# A nanobody against a pentapeptide repeat protein

The target was a pentapeptide repeat-containing protein from Gammaproteobacteria, possibly a single domain of it: MKNTTAKWRNHDYLASIIDSIDSIVAGRPIIRDADLSGITIGPFAILEQLKTANLFESRISNTDLSYSKISGSANDSSFMNVSFESASLNGALLCRSEIKNCNFSKSKLAINMDDAICEKTDFVKARFAGGSCGVEYGGRRVKFMDCDFTGAVFERVEFRASTFINCIFADAKFKKCDLRGARFEAGVLPLAAQFEDMDIPSQCR

The starting binder was a nanobody of 115 residues: QVQLVESGGGLVQAGGSLRLSCAASGFAVSSAIMYWYRQAPGKEREWVAAISPDGDRTEYADSVKGRFTISRDNAKNTVYLQMNSLKPEDTAVYYCYVIRKEEYWGQGTQVTVSA

The site lay mostly in the target's loops. On one side, target P43, F44 and T52, beside the helical E48 and K51, met the nanobody's CDR1, CDR2 and framework. On the other, CDR3 faced target G72, G91, L93, N112, E136 and Y137.

Numbering is sequential along each chain and follows no antibody scheme. All substitutions were in the binder, and each mutant was built on and compared with the incumbent, the best design up to that point. The structures and effects were computed, not measured by experiment.

## 1. R57→E

R57→E, in CDR2, was predicted to be strongly deleterious. The arginine had lain against target F44 and hydrogen-bonded to its backbone, whereas the mutant could not be placed on the target with confidence. Glutamate cannot donate a hydrogen bond, which may have mattered in this sequence background.

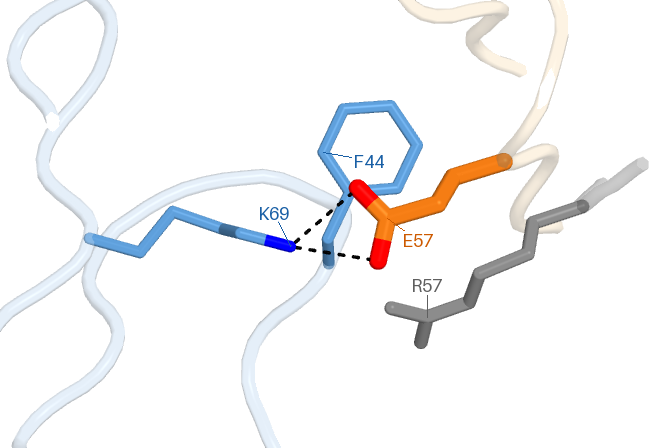
R57→E near target F44 and K69, with the old side chain in gray, the new one in orange and target residues in blue. These views use one predicted model apiece and draw its polar contacts as dashes; the description keeps to bonds found in a majority of the models.

## 2. Y35→A

The CDR1 mutant Y35→A ranked far lower than the incumbent. The tyrosine had rested against target P43, and without it no reliable binding mode emerged. Aromatic rings pair well with proline, and a methyl group was probably too small to replace that surface.

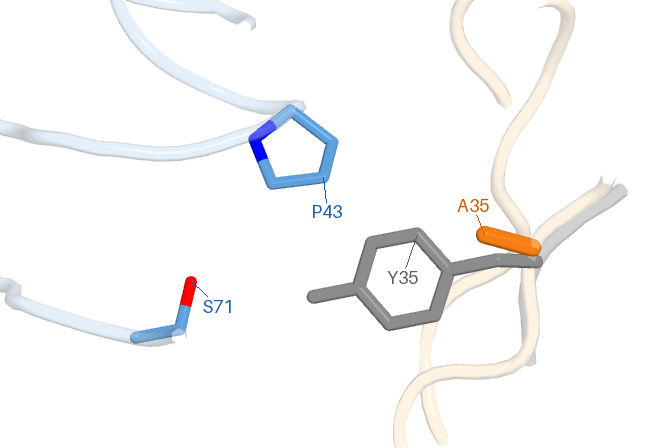
Y35→A with target P43 and S71.

## 3. A28→T

A28→T, also in CDR1, was predicted to be neutral. Alanine had only brushed target S132, while threonine formed a hydrogen bond with it. Elsewhere, binder E103 lost its contact with target L93, so gain and loss may have cancelled. The starting design remained the incumbent.

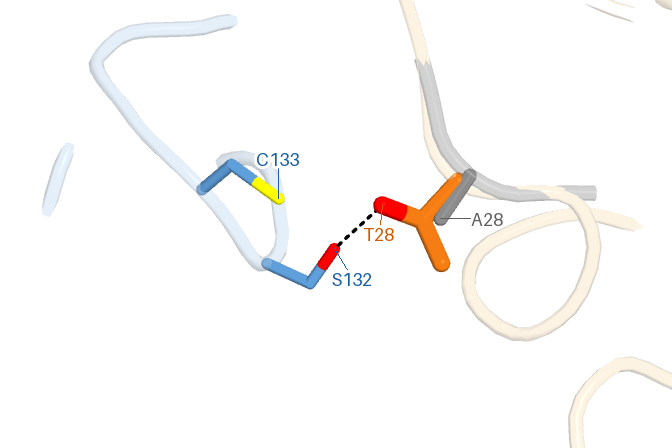
A28→T beside target S132 and C133.

## 4. Y35→G

Predicted affinity decreased sharply with Y35→G. Glycine left no side chain to cover target P43, and the complex was again poorly defined. It can also loosen a β-strand, but the similar result with alanine pointed to the missing ring as the shared cause.

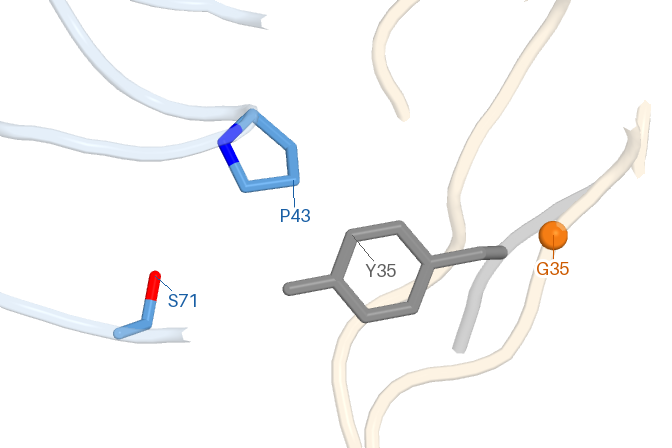
Y35→G with target P43 and S71.

## 5. F27→R

F27→R, in CDR1, was expected to reduce affinity greatly. The phenylalanine had made only glancing contact with target E136, too little to explain why the mutant had no dependable fit. Arginine might in principle pair with that glutamate, but an aromatic residue here often supports CDR1 itself, a role a charged chain may have filled poorly.

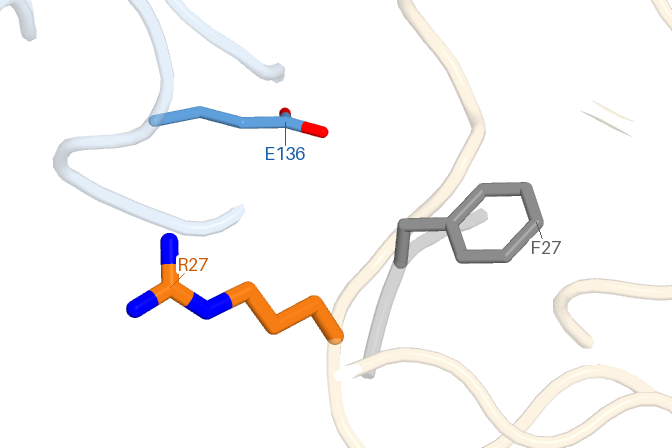
F27→R near target E136.

## 6. F27→Y + E102→D + E103→Q

The mutant F27→Y + E102→D + E103→Q ranked much lower. In the incumbent, F27 had grazed target E136, while in CDR3 E102 had grazed target L93 and E103 had packed against it. Each change was conservative, adding a hydroxyl, shortening an acid or neutralizing one, yet together they left the binder's placement uncertain. None could be blamed individually.

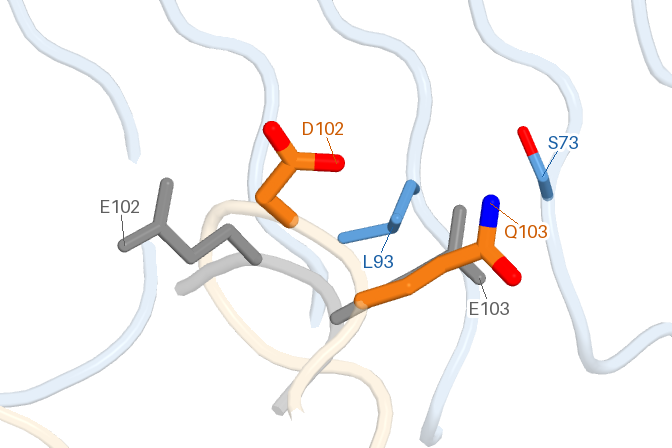
E103→Q and E102→D with target S73 and L93.

## 7. I51→L + S52→Y + K101→H

A large drop in predicted affinity followed I51→L + S52→Y + K101→H. In CDR2, I51 had been at the fringe of target F44 and S52 directly against it. In CDR3, K101 had formed a salt bridge with target E158 and a backbone hydrogen bond with target N112, while lying near the like-charged target R140.

No trustworthy complex was obtained. Tyrosine may have crowded F44, and the shorter, mostly neutral histidine may have lost the ion pair, but these effects were not separated.

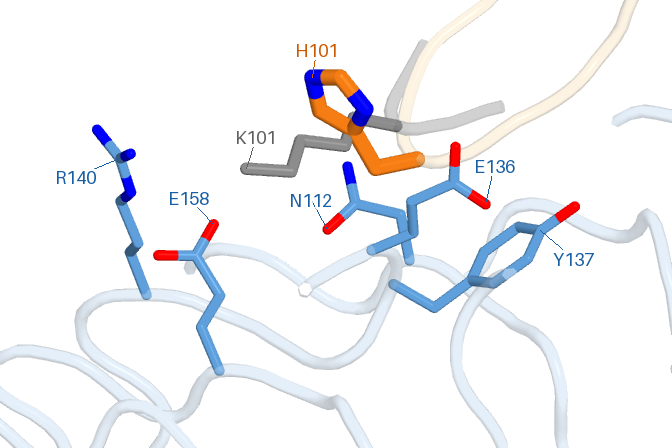
K101→H, laid onto the incumbent's pose, with target N112, E136, Y137, R140 and E158.

## 8. F27→Y + E59→L + E103→F

F27→Y + E59→L + E103→F was predicted to be highly deleterious. E59, in CDR2, had packed against target P43 and F44 and formed a salt bridge with target K51. Leucine could offer nonpolar surface but no countercharge. The mutant also put a bulky ring where E103 had met target L93, and altered F27 near target E136. Its orientation on the target was unresolved, and so was the share of each substitution in the loss.

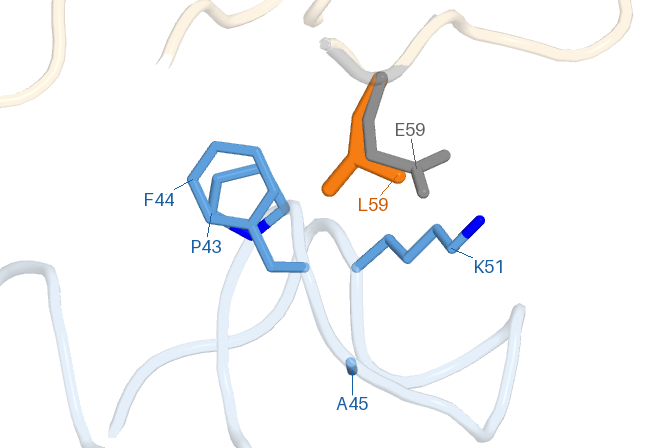
E59→L, laid onto the incumbent's pose, with target P43, F44, A45 and K51.

## 9. R100→A

R100→A, in CDR3, was expected to enhance affinity, and the mutant became the incumbent. The arginine had packed against target E136 and Y137, with a salt bridge to the former and a hydrogen bond to the latter. Alanine only lightly touched target L93, N112 and Y137.

The contacts alone did not explain the gain. One possibility was that confining and desolvating a long, charged side chain had cost more than its interactions returned.

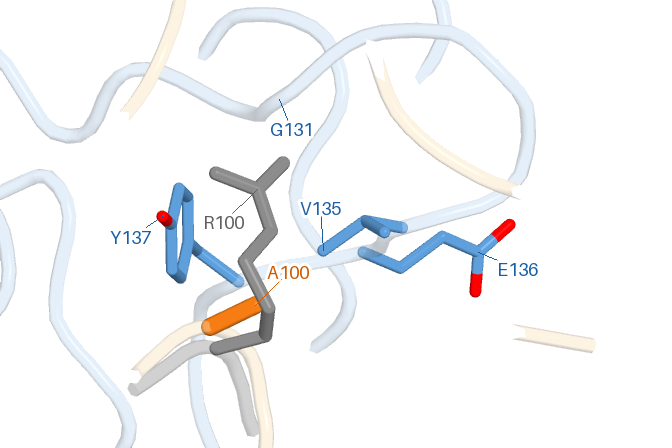
R100→A with target G131, V135, E136 and Y137.

## 10. R57→E + K101→G + E102→R

Predicted affinity increased greatly with R57→E + K101→G + E102→R, and all three were carried forward alongside A100. G101 kept the backbone hydrogen bond to target N112, shedding both the lysine's salt bridges to target D114 and E158 and its proximity to target R140. R102 lightly touched target L93 and N112, where glutamate had made no lasting contact. Binder A28 gained a backbone hydrogen bond to target S132. Glycine may have let CDR3 settle more comfortably, though no substitution could be credited alone.

E57 lay against target F44, as R57 had. In the R100→A background the arginine had already lost its hydrogen bond to F44, perhaps explaining why a substitution so unfavorable in mutant 1 was now tolerated.

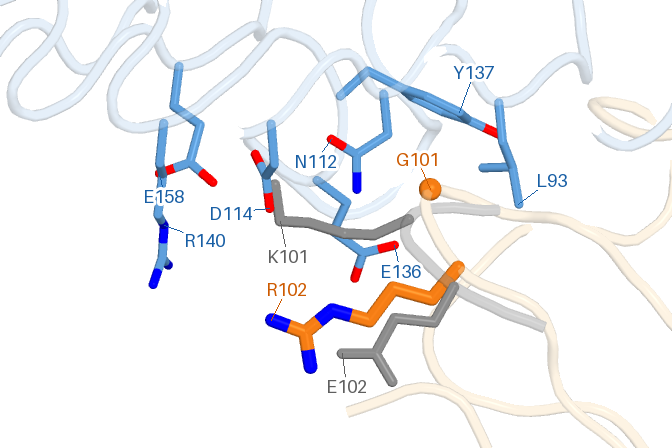
K101→G and E102→R with target L93, N112, D114, E136, Y137, R140 and E158.

## 11. E103→A

E103→A ranked far below the new incumbent. The glutamate had packed against target L93, whereas alanine made no persistent contact with the target. The methylene groups of glutamate can cover a leucine, so reach plausibly mattered. Its charge may have mattered too, since the earlier mutants bearing glutamine or phenylalanine here also ranked far lower, albeit with other changes.

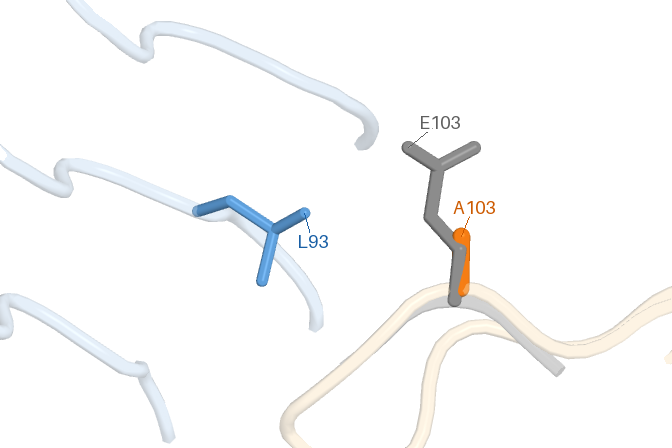
E103→A beside target L93.

## 12. A50→Y

A50→Y, in CDR2, was predicted to be severely deleterious. Alanine had fitted against target P43, which was also surrounded by binder Y35, W47 and E59. With tyrosine, no convincing binding mode was found, probably because the new ring took up space that the proline needed.

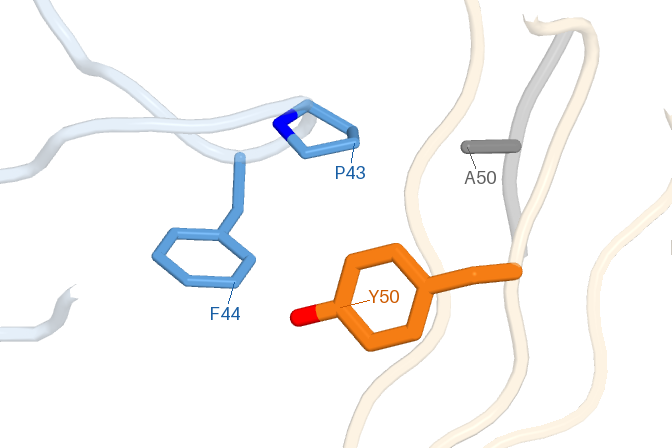
A50→Y with target P43 and F44.

## 13. E57→L

Predicted affinity was essentially unchanged by E57→L, and the incumbent kept its glutamate. Leucine packed against target F44 just as glutamate had. In this background the position seemed to supply mainly side-chain surface, with neither a negative charge nor greater hydrophobicity offering a clear advantage.

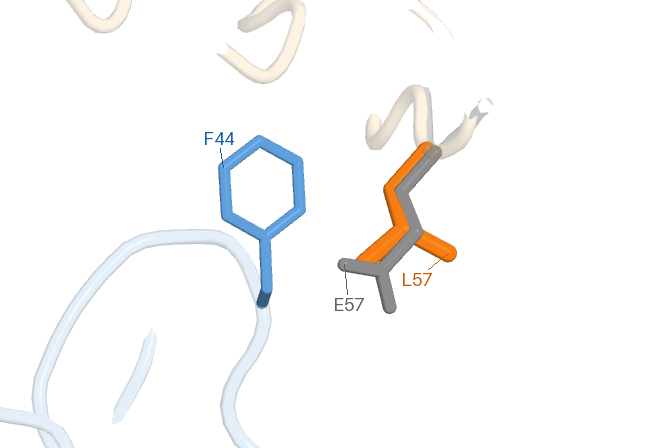
E57→L beside target F44.

## 14. A28→T + G55→D + G101→K

The combination A28→T + G55→D + G101→K was expected to reduce affinity substantially. T28 hydrogen-bonded to target S132, as the backbone of A28 had, and position 55 in CDR2 had no stable contact either way. The restored lysine paired with target E158 but sat near target R140, and the backbone hydrogen bond to target N112 disappeared.

That exchange was a plausible cause, especially as A28→T had been neutral earlier. However, replacing G55 could also have strained the CDR2 turn.

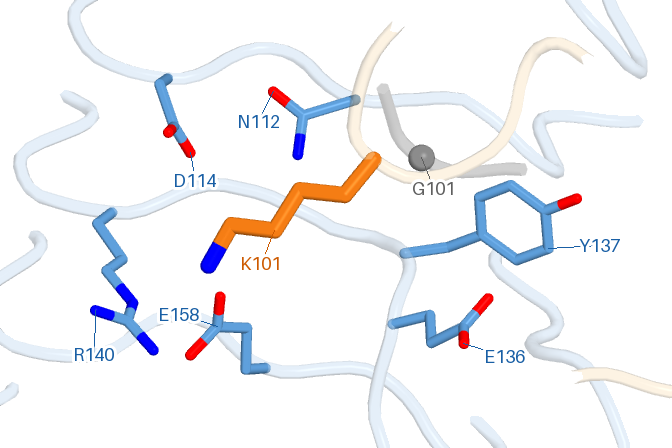
G101→K with target N112, D114, E136, Y137, R140 and E158.

## 15. R102→S

The CDR3 mutant R102→S ranked lower. Serine skimmed target L93 and N112 much as arginine had, so the contacts offered no clear explanation. Arginine's length, or its positive charge in the general neighborhood of acidic target residues, may have helped.

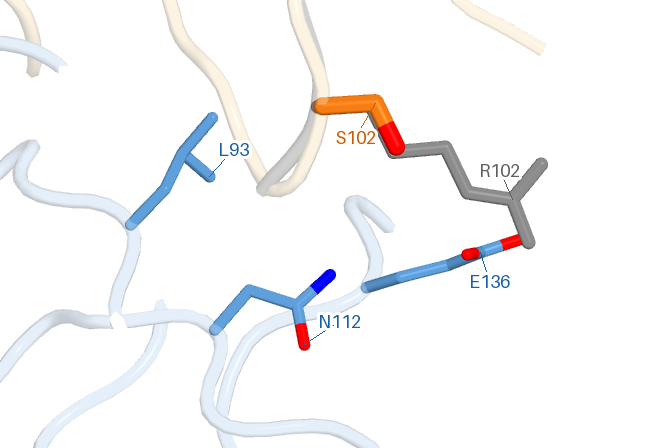
R102→S with target L93, N112 and E136.

## 16. A28→V + I33→F + G101→N

With A28→V + I33→F + G101→N, predicted affinity decreased steeply. The backbones of A28 and G101 had hydrogen-bonded to target S132 and N112, respectively, and I33 in CDR1 had packed against target F44. The mutant could not be positioned reliably. Every substitution added bulk, so crowding at F44 or a displaced backbone was conceivable, but no single cause was isolated.

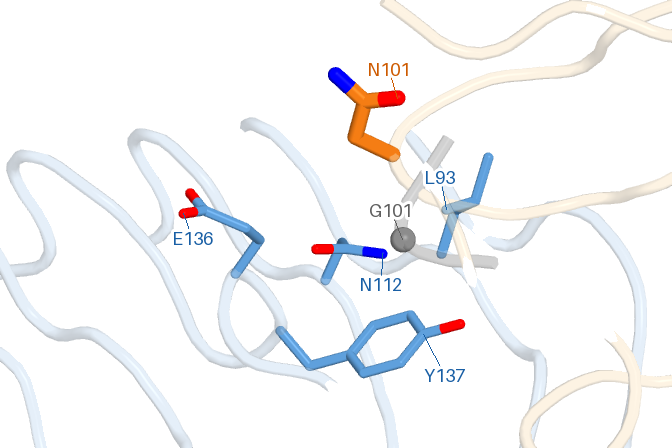
G101→N with target L93, N112, E136 and Y137.

## 17. R102→G

R102→G was predicted to be deleterious. The arginine's light contacts with target L93 and N112 vanished, as did the backbone hydrogen bond between binder A28 and target S132. Adjacent glycines may have made CDR3 too flexible. Taken with the serine result, this suggested that arginine contributed more than its sparse contacts implied.

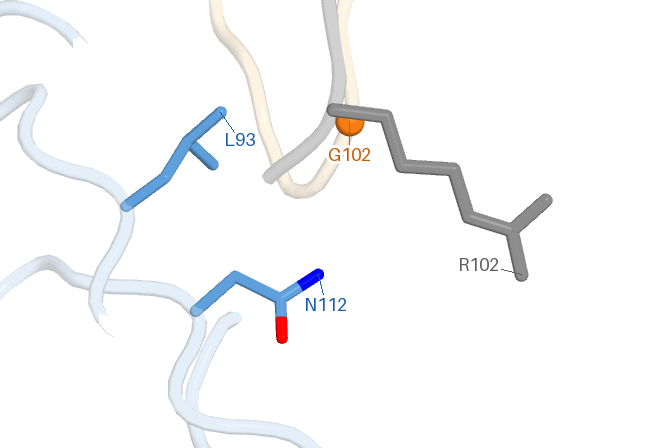
R102→G with target L93 and N112.

## What the target wants from a binder

The best design was mutant 10, which carried R57→E + R100→A + K101→G + E102→R. It ranked far higher than the starting nanobody and had a confidently predicted interface.

Its sequence was: QVQLVESGGGLVQAGGSLRLSCAASGFAVSSAIMYWYRQAPGKEREWVAAISPDGDETEYADSVKGRFTISRDNAKNTVYLQMNSLKPEDTAVYYCYVIAGREYWGQGTQVTVSA

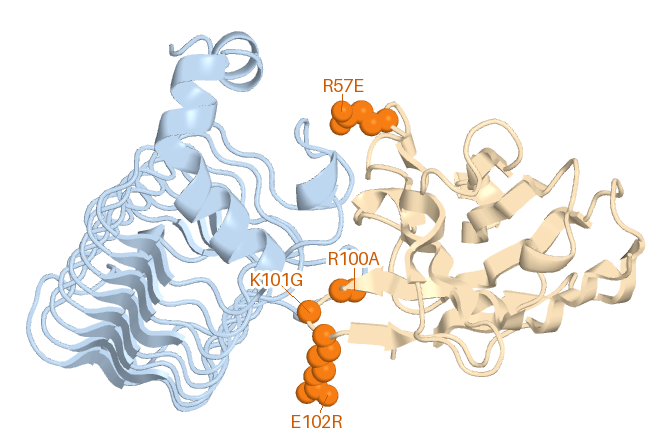
The whole final complex, with the target in pale blue, the binder in pale orange and the side chains that differ from the start as orange spheres.

The predictions favored a close fit around target P43 and F44, with an aromatic ring at binder position 35 and a small side chain at 50. Binder I33, W47, S52 and E59 completed this patch, with E59 also pairing with target K51, although none was tested alone. Position 57 accepted glutamate or leucine against F44 once CDR3 had changed.

In CDR3, the predictions favored alanine over arginine at 100, arginine over small residues at 102, and glutamate at 103, which joined I99 against target L93. Glycine at 101, hydrogen-bonded through its backbone to target N112, was favored too, though only tested in combinations.

The changes to avoid, by these predictions, were stripping the side chain from 35, 102 or 103, adding bulk at 50, and replacing F27 with arginine. Salt bridges from CDR3 were a poor guide to predicted affinity, since the best design had given them up.